Side-chain changes in an antibody against a Corynebacterium ImmA/IrrE family metallo-endopeptidase

The site on this Corynebacterium ImmA/IrrE family metallo-endopeptidase poses a mixed chemical problem. Its helices display positively charged arginines alongside leucines and aromatic rings, while its loops offer an aspartate and exposed backbone. A binder has to cover the nonpolar surface without leaving buried polar groups unpaired.

Target sequence: MITNPDLARLAESMGVRLQRHDGGPKGLYFDDTRTISTRRGLTIAEYRSTLAHELAHAHYRDVPCRDPVRHARQERRADRWAARLLLDGVDVAGALQWHNHHRAPAAHDLEVTHHLLDTYLNMARTGLSTT

Starting antibody Fv: VH: EVQLVQSGAEVKKPGESLKISCKGSGYFLSNDYIGWVRQMPGKGLEWMGIILLANSKTRYSPSFQGQVTISADKSITTAYLQWSSLKASDTAMYYCARNLGGITSAFQHWGQGTLVTVSS VL: DIVMTQTPLSSPVTLGQPASISCRSSQSLVDEEDDTYFYWLQQRPGQPPRLLIYEVSIRASGVPDRFSGSGAGTDFTLKISRVEAEDVGVYYCMQGVQYPLTFGGGTKVEIK

The predicted pose of the binder on its target:
Amino acid sequence: MITNPDLARLAESMGVRLQRHDGGPKGLYFDDTRTISTRRGLTIAEYRSTLAHELAHAHYRDVPCRDPVRHARQERRADRWAARLLLDGVDVAGALQWHNHHRAPAAHDLEVTHHLLDTYLNMARTGLSTT
Amino acid sequence: EVQLVQSGAEVKKPGESLKISCKGSGYFLSNDYIGWVRQMPGKGLEWMGIILLANSKTRYSPSFQGQVTISADKSITTAYLQWSSLKASDTAMYYCARNLGGITSAFQHWGQGTLVTVSS
Amino acid sequence: DIVMTQTPLSSPVTLGQPASISCRSSQSLVDEEDDTYFYWLQQRPGQPPRLLIYEVSIRASGVPDRFSGSGAGTDFTLKISRVEAEDVGVYYCMQGVQYPLTFGGGTKVEIK
């Protein structure tokens, strides 16, 4: 399973700086400075999922978009990328089976948000995942 | 800094076996994919297959299915490409490449290549 | 398999002049979420390939802005606004929408 030090090393390899903030949204990405800011006080699952999501915006070089349709597309693309990053190669099926297919406790054990687990389960997969 | 370091050039005879390696250095994620690409002398690039380091699951190009074996040892961040019986037509440059998240990130990092020469 | 057809096979160009390379796929490279899995690689003489452009138009890290990619669906173009000596090499397009991954046949850019 990908760790917080692994995510920090990935950010460094992408030329992305990491910082923290208080209050407001869980995560922010600034493409002009290639900086991710994550809110303090997040759970492990929230932090990992938020950081992976913002790293997706760095990968795609996403910038703020006023068009709601384009914004929603950017966010879905970022969620799919983050879900693959965190959950490809992880025994998601085993975690679900252990919890009688209840997604919230499975997501907790996988250290991702319920939303990111749902994203992973609902998308088409490249062919090397165990799920 | 991420680097892929491949094993050295090989000179072989037809019928011999061979296993070449691709070792990741710097850092690697358990969800990294390593792909293998062939380039025959004076020719273009051919995708051979891919492996996920986390679980060693593979997918091969139909042109290479049954012709080579792709494997990995995740404990040393190393992928392998292997022939049981080389042919003269296997003479080529072989590259490994890292692909984060399967096909969505393309091949971001490439090894230096391993030249395999198969001649009698 | 998706066939990727590049034109021209060779592009001799005068230093400082533009170059344009085309790639056509045998089927759409757009998935159901409207993402396009199209890439350009550069291979300089004696070197491994290098990712140049991903997602049709996004330059990889360290790629100068004289390189630009465009296209949609099945037709894609790589442009070099002003060719420099370091741009000599072979350029490959690649699709990633389905396995097996496939490359174009390559376009050699050279200084005349």

All structures and binding outcomes here come from computed models of the complex, and none is measured. The prefixes H: and L: mark the binder's heavy and light chains, and target residues have no prefix. Numbering runs sequentially along each chain.

The first mutant changes N to R at position H:31 and I to Y at position L:58. H:N31 touches I2 and hydrogen-bonds to the backbone of L85 and D88, while L:I58 rests against Y60. If the binder is given both changes, it is predicted to bind far worse than its parent, the starting design. The mutant cannot be placed reliably on the target. Either larger side chain might crowd its site.

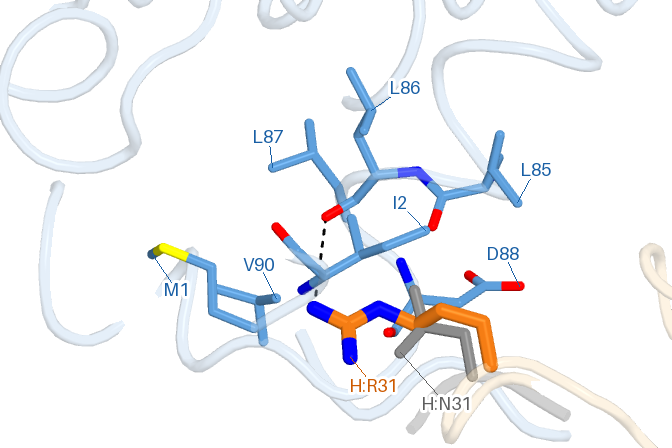
N to R at position H:31 near I2, L85 and D88, with the old side chain gray, the new one orange and target residues blue. In every panel, a dashed line is a polar contact in that particular model; the text counts only contacts that most of the models share.

The next mutant changes Y to L at position H:33 and S to V at position H:105. The tyrosine hydrogen-bonds to D88 and contacts L128, and the serine grazes H59 and W81. This complex is predicted to hold less tightly than the parent's. Its geometry is uncertain, but leucine has no hydroxyl to offer D88, which may contribute.

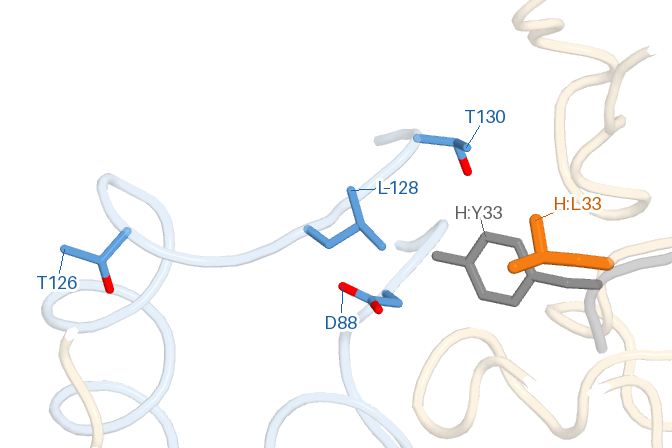
Y to L at position H:33, with D88 and L128.

Changing Y to T at position H:27 replaces a ring that lies against R9 and L10. As long as this change is included, the binder is expected to underperform the parent. Threonine reaches only R9, H:N31 loses its bond to D88, and H:L100 leaves W81 and L85. The short, polar side chain probably covers this patch too poorly.

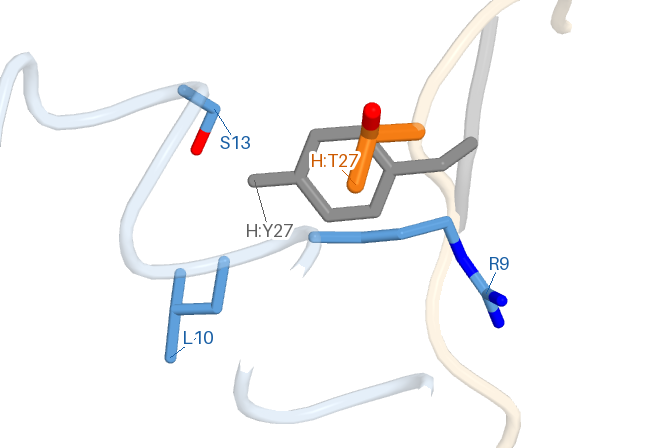
Y to T at position H:27, with R9 and L10.

Another mutant pairs Y to G at position H:33 with T to W at position H:58. The tyrosine engages D88 and L128, whereas the threonine only brushes L128. Given this pair, the binder is predicted to bind far worse, and no dependable arrangement emerges. Losing the tyrosine is again a plausible cost, though the bulky tryptophan may also interfere.

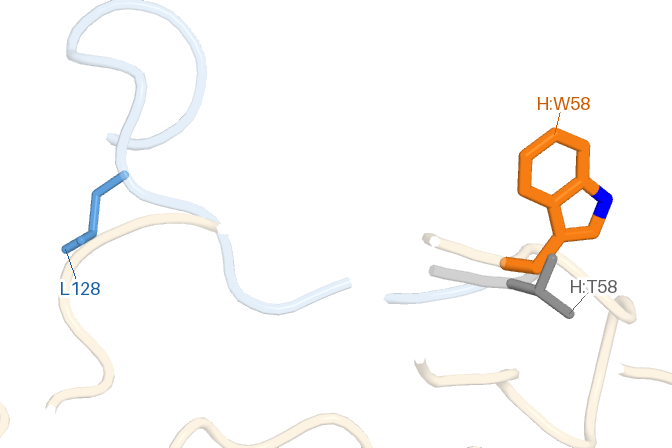
T to W at position H:58, with L128.

Still on the starting design, G to P at position H:101 accompanies E to R at position L:32. The old residues have marginal contact with R84 and A124, respectively. The modelled complex is tighter, and this mutant becomes the parent. H:P101 settles against L10 and its backbone hydrogen-bonds to W81, while L:R32 just reaches T126. H:I103 gains H59, although H:L29 leaves L10 and H:L100 leaves W81 and L85. Proline may stiffen the CDR-H3 loop in a useful shape, but its effect cannot be separated from the arginine's.

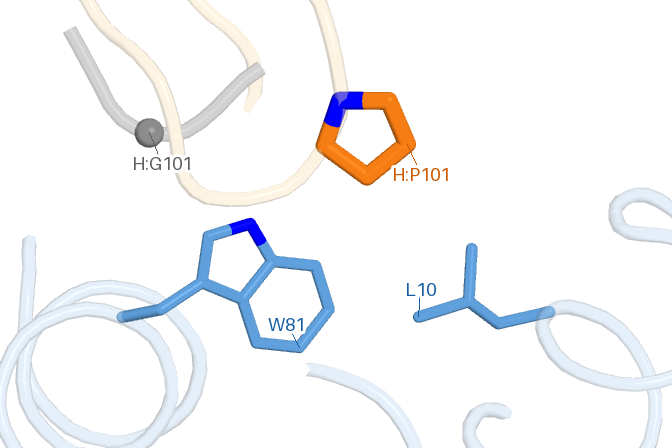
G to P at position H:101, with L10 and W81, the old binder laid onto the new pose.

Changing Y to S at position L:54 alters a framework residue that leans on H59 and hydrogen-bonds to its backbone. With serine included, the binder is expected to fall far behind the parent. The model gives no trustworthy placement. Serine keeps a hydroxyl, but it probably lacks the reach and surface that the ring supplies.

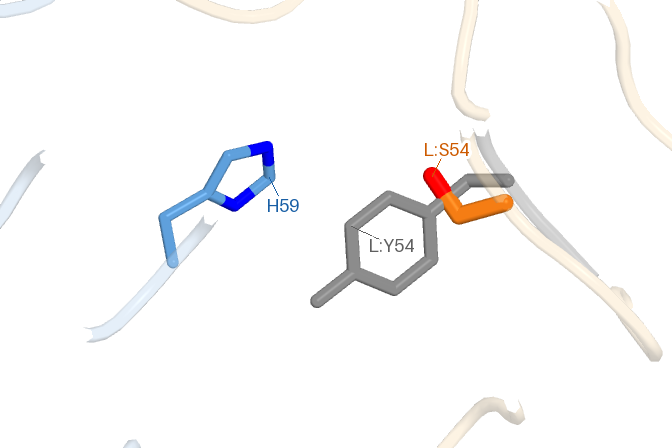
Y to S at position L:54, with H59, the mutant laid onto the parent's pose.

The next changes are K to N at position H:57 and E to Y at position L:33. The lysine skims T131, and the glutamate forms a salt bridge with R80. If the binder receives both, it is expected to bind about as well as before, so the parent stays. H:N57 has no lasting contact, while L:Y33 lies against R80 and L128. The new packing may offset the lost salt bridge, or the two changes may cancel.

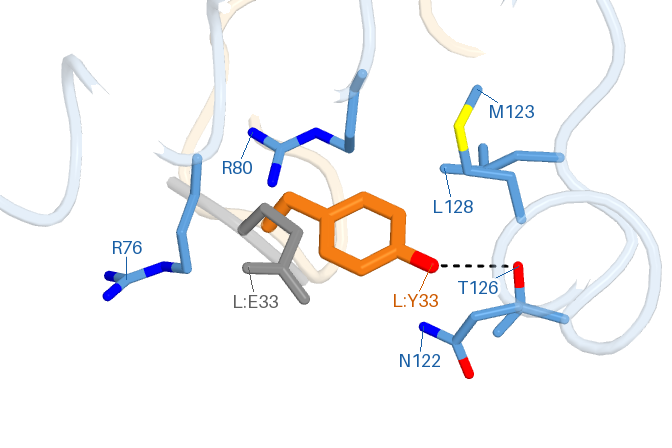
E to Y at position L:33, with R80 and L128.

Y to L at position H:27 is then combined with I to T at position H:103. In this parent the tyrosine touches D6, R9 and L10 and bonds to the D6 backbone, and the isoleucine contacts H59 and W81. The complex is predicted to be tighter, and both changes carry forward. H:L27 still covers R9 and L10, which threonine there did not. H:T103 only grazes H59, W81 and R84, and L:D34 gains a salt bridge with R73. The sparser contacts at the changed positions do not explain the gain.

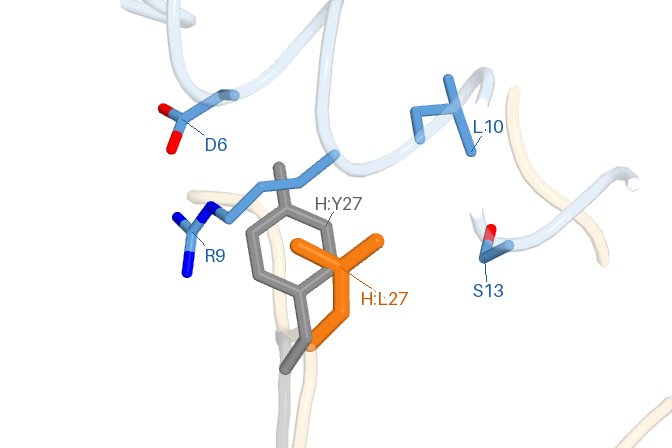
Y to L at position H:27, with D6, R9 and L10.

Changing Y to K at position L:37 replaces a ring that touches L128. As long as lysine is included, the binder is expected to outbind the parent, and the change is kept. The lysine finds no stable target partner, but L:E33 gains a hydrogen bond to the A124 backbone. The benefit may be indirect, through a shift in the acidic CDR-L1 loop.

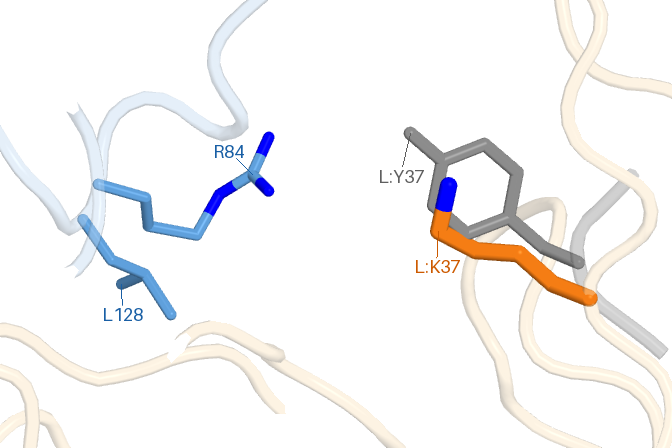
Y to K at position L:37, with R84 and L128.

A reversal, L to Y at position H:27, replaces the leucine covering R9 and L10. Given tyrosine again, the binder is predicted to bind much as the parent does, and leucine stays. The tyrosine regains D6 and its backbone bond, while H:P101 loses its hold on L10 and W81. Either large side chain seems adequate, which suggests that the earlier paired gain owes more to H:T103.

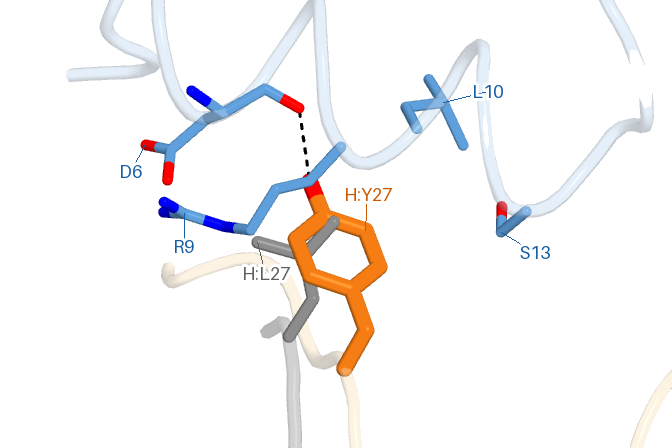
L to Y at position H:27, with D6, R9 and L10.

The following mutant changes T to Y at position H:104 and E to W at position L:55. The threonine lightly touches R84 and D88, and the glutamate contacts Y60. The computed complex is far weaker than the parent's. H:Y104 reaches R84, L128 and T130 and bonds to the L128 backbone, and L:W55 keeps Y60. However, H:L52 leaves L128, L:E33 loses its A124 bond and L:D35 loses its R80 salt bridge. Added bulk may displace these neighbours, and removing an acid may also hurt on this arginine-rich surface.

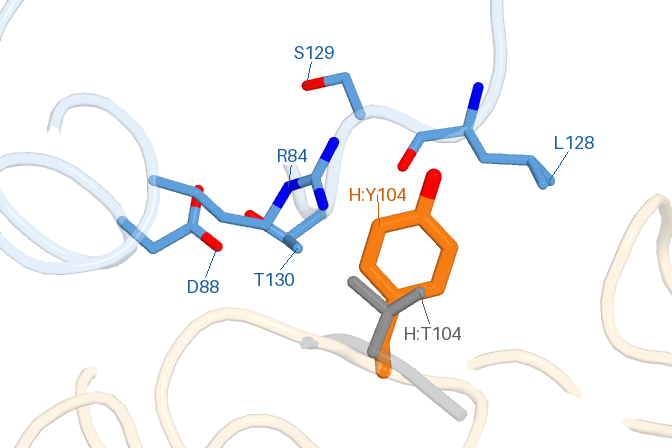
T to Y at position H:104, with R84, L128 and T130.

E to Y at position L:33 now appears alone. The glutamate makes a salt bridge and a backbone hydrogen bond with R80, and it bonds to the A124 backbone. With tyrosine included, the binder is predicted to outbind the parent, which it replaces. The ring lies against R80 and T131, and L:D31 also meets T131. H:R59 and H:T104 gain bonds to the backbone of L128 and S129, respectively. A closer fit to this terminal loop probably outweighs the salt bridge. The earlier neutral result may reflect the accompanying H:57 change or the different parent.

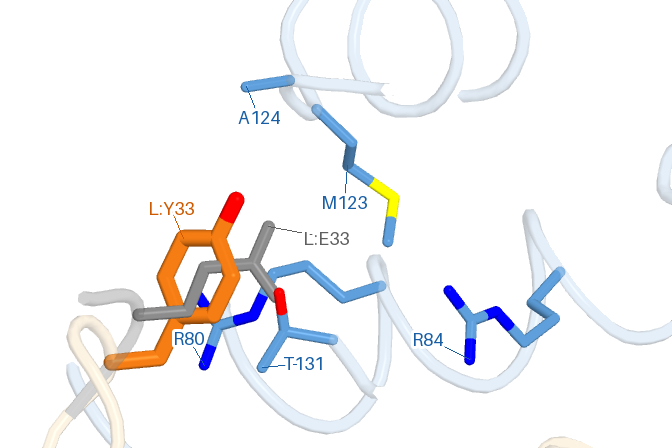
E to Y at position L:33, with R80, A124 and T131.

Changing T to S at position H:104 removes a methyl group from the residue bonded to the S129 backbone. If the binder is given serine, it is predicted to bind worse. That bond disappears, leaving faint contact with R84, T130 and T131. Threonine's small branch may orient its hydroxyl without the bulk of tyrosine.

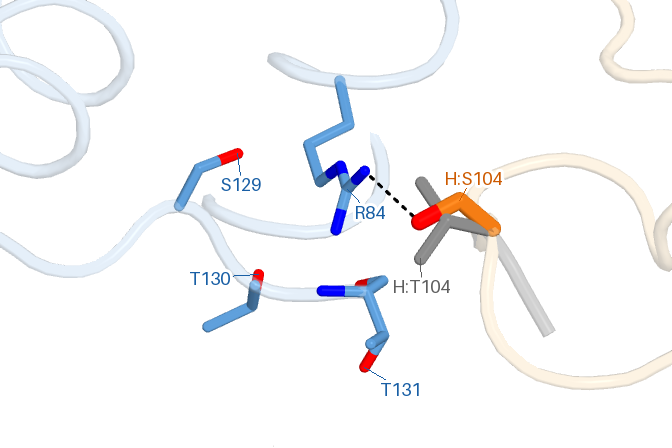
T to S at position H:104, with R84, S129 and T130.

Next come F to Y at position H:28 and S to R at position H:30. The phenylalanine has no persistent contact, and the serine sits loosely among M1, I2, L85, D88, G89 and V90. The complex is predicted to be less tight than the parent's. H:Y28 remains unengaged, H:R30 only brushes M1, and H:K57 leaves L128. Arginine may be too large for the serine's niche, but the contacts give no clear cause.

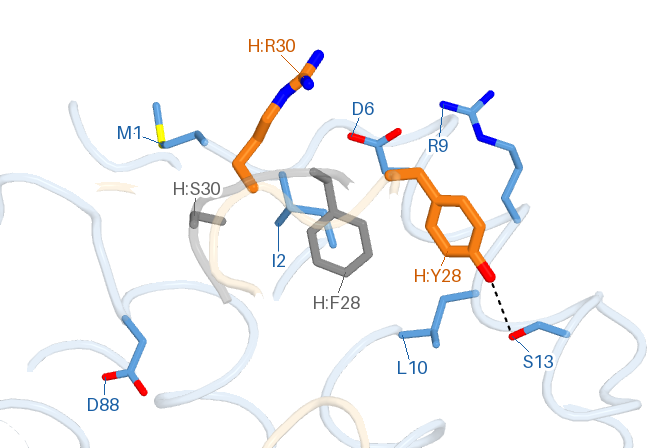
S to R at position H:30 and F to Y at position H:28, with M1, I2 and D88.

Changing I to H at position L:58 swaps the nonpolar residue beside Y60 for a polar ring. As long as histidine is included, the binder is expected to trail the parent by a wide margin. It still touches Y60, and L:E55 gains a hydrogen bond there, but L:D35 loses its R77 salt bridge and H:R59 its L128 bond. Together with the earlier tyrosine mutant, this suggests that a ring here disturbs the wider fit.

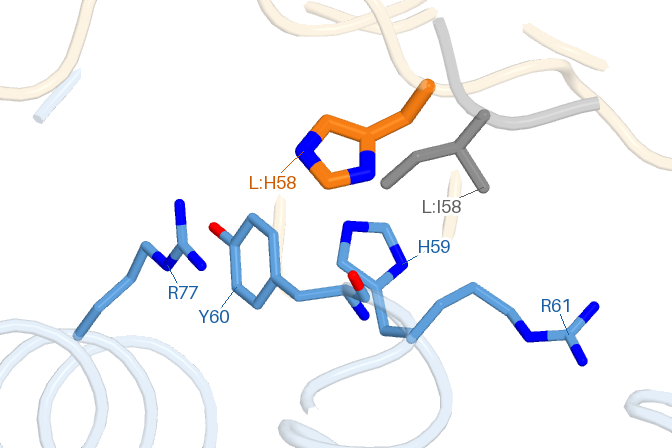
I to H at position L:58, with H59, Y60 and R77.

Another mutant changes R to W at position H:59 and S to D at position L:61. The arginine contacts L128 and bonds to its backbone, while the serine has no regular partner. Given both changes, the binder is predicted to bind worse. H:W59 meets T130 instead, and L:D61 scarcely reaches R61. Despite new contacts with T126 and T130, H:Y33 and H:K57 leave L128 and H:T104 loses its S129 bond. A loosened hold around L128 is the likely cost.

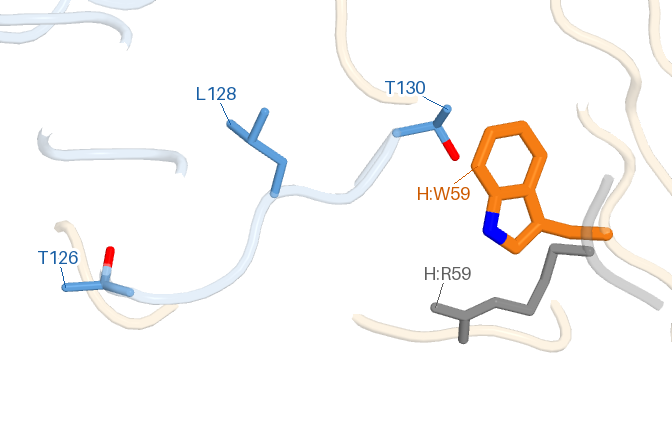
R to W at position H:59, with L128 and T130.

K to W at position H:57 is paired with D to E at position L:34. The lysine lies against L128, and the aspartate forms a salt bridge with R73. The modelled complex holds less tightly than the parent's. L:E34 keeps the bridge and adds a backbone hydrogen bond, but H:W57 only grazes L128. H:Y33 leaves L128, and H:R59 and H:T104 lose their bonds to that loop. Tryptophan may fit poorly there, although neither change is tested alone.

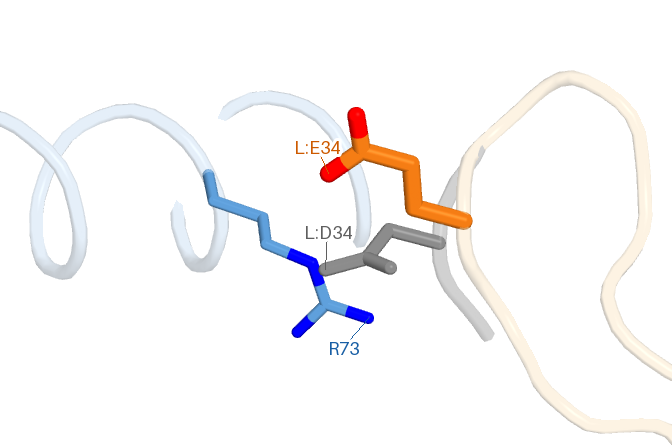
D to E at position L:34, with R73.

The best design overall is the mutant made by changing E to Y at position L:33 alone. It also inherits H:L27, H:P101, H:T103, L:R32 and L:K37. It is predicted to bind far better than the starting design, and its interface is modelled with confidence.

Final sequence: VH: EVQLVQSGAEVKKPGESLKISCKGSGLFLSNDYIGWVRQMPGKGLEWMGIILLANSKTRYSPSFQGQVTISADKSITTAYLQWSSLKASDTAMYYCARNLPGTTSAFQHWGQGTLVTVSS VL: DIVMTQTPLSSPVTLGQPASISCRSSQSLVDRYDDTKFYWLQQRPGQPPRLLIYEVSIRASGVPDRFSGSGAGTDFTLKISRVEAEDVGVYYCMQGVQYPLTFGGGTKVEIK

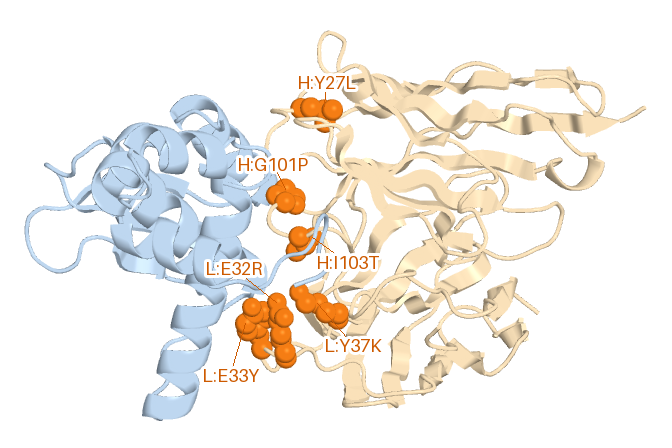
The whole final complex, with the target pale blue, the binder pale orange and side chains that differ from the start as orange spheres.

The predictions favor a binder that holds the target's terminal loop, L128 to T131, through both packing and backbone hydrogen bonds. That means threonine at H:104 and tyrosine at L:33, spanning R80 and T131. Paired changes also support keeping H:K57, H:R59 and H:Y33, whose hydroxyl meets D88. On the helices, the models favor tyrosine at L:54 against H59, isoleucine at L:58 against Y60, and leucine or tyrosine at H:27 beside R9 and L10. The best model pairs acids at L:34 and L:35 with R73, R77 and R80, and sets H:P101 by L10 and W81. L:K37, and probably H:T103, appear to help indirectly.

The predictions argue against small polar residues at H:27 or L:54, serine at H:104 and rings at L:58. Less certainly, they discourage added bulk at H:30, H:31, H:57 to H:59, H:104 and L:55, since new local contacts can come at the expense of salt bridges and hydrogen bonds elsewhere.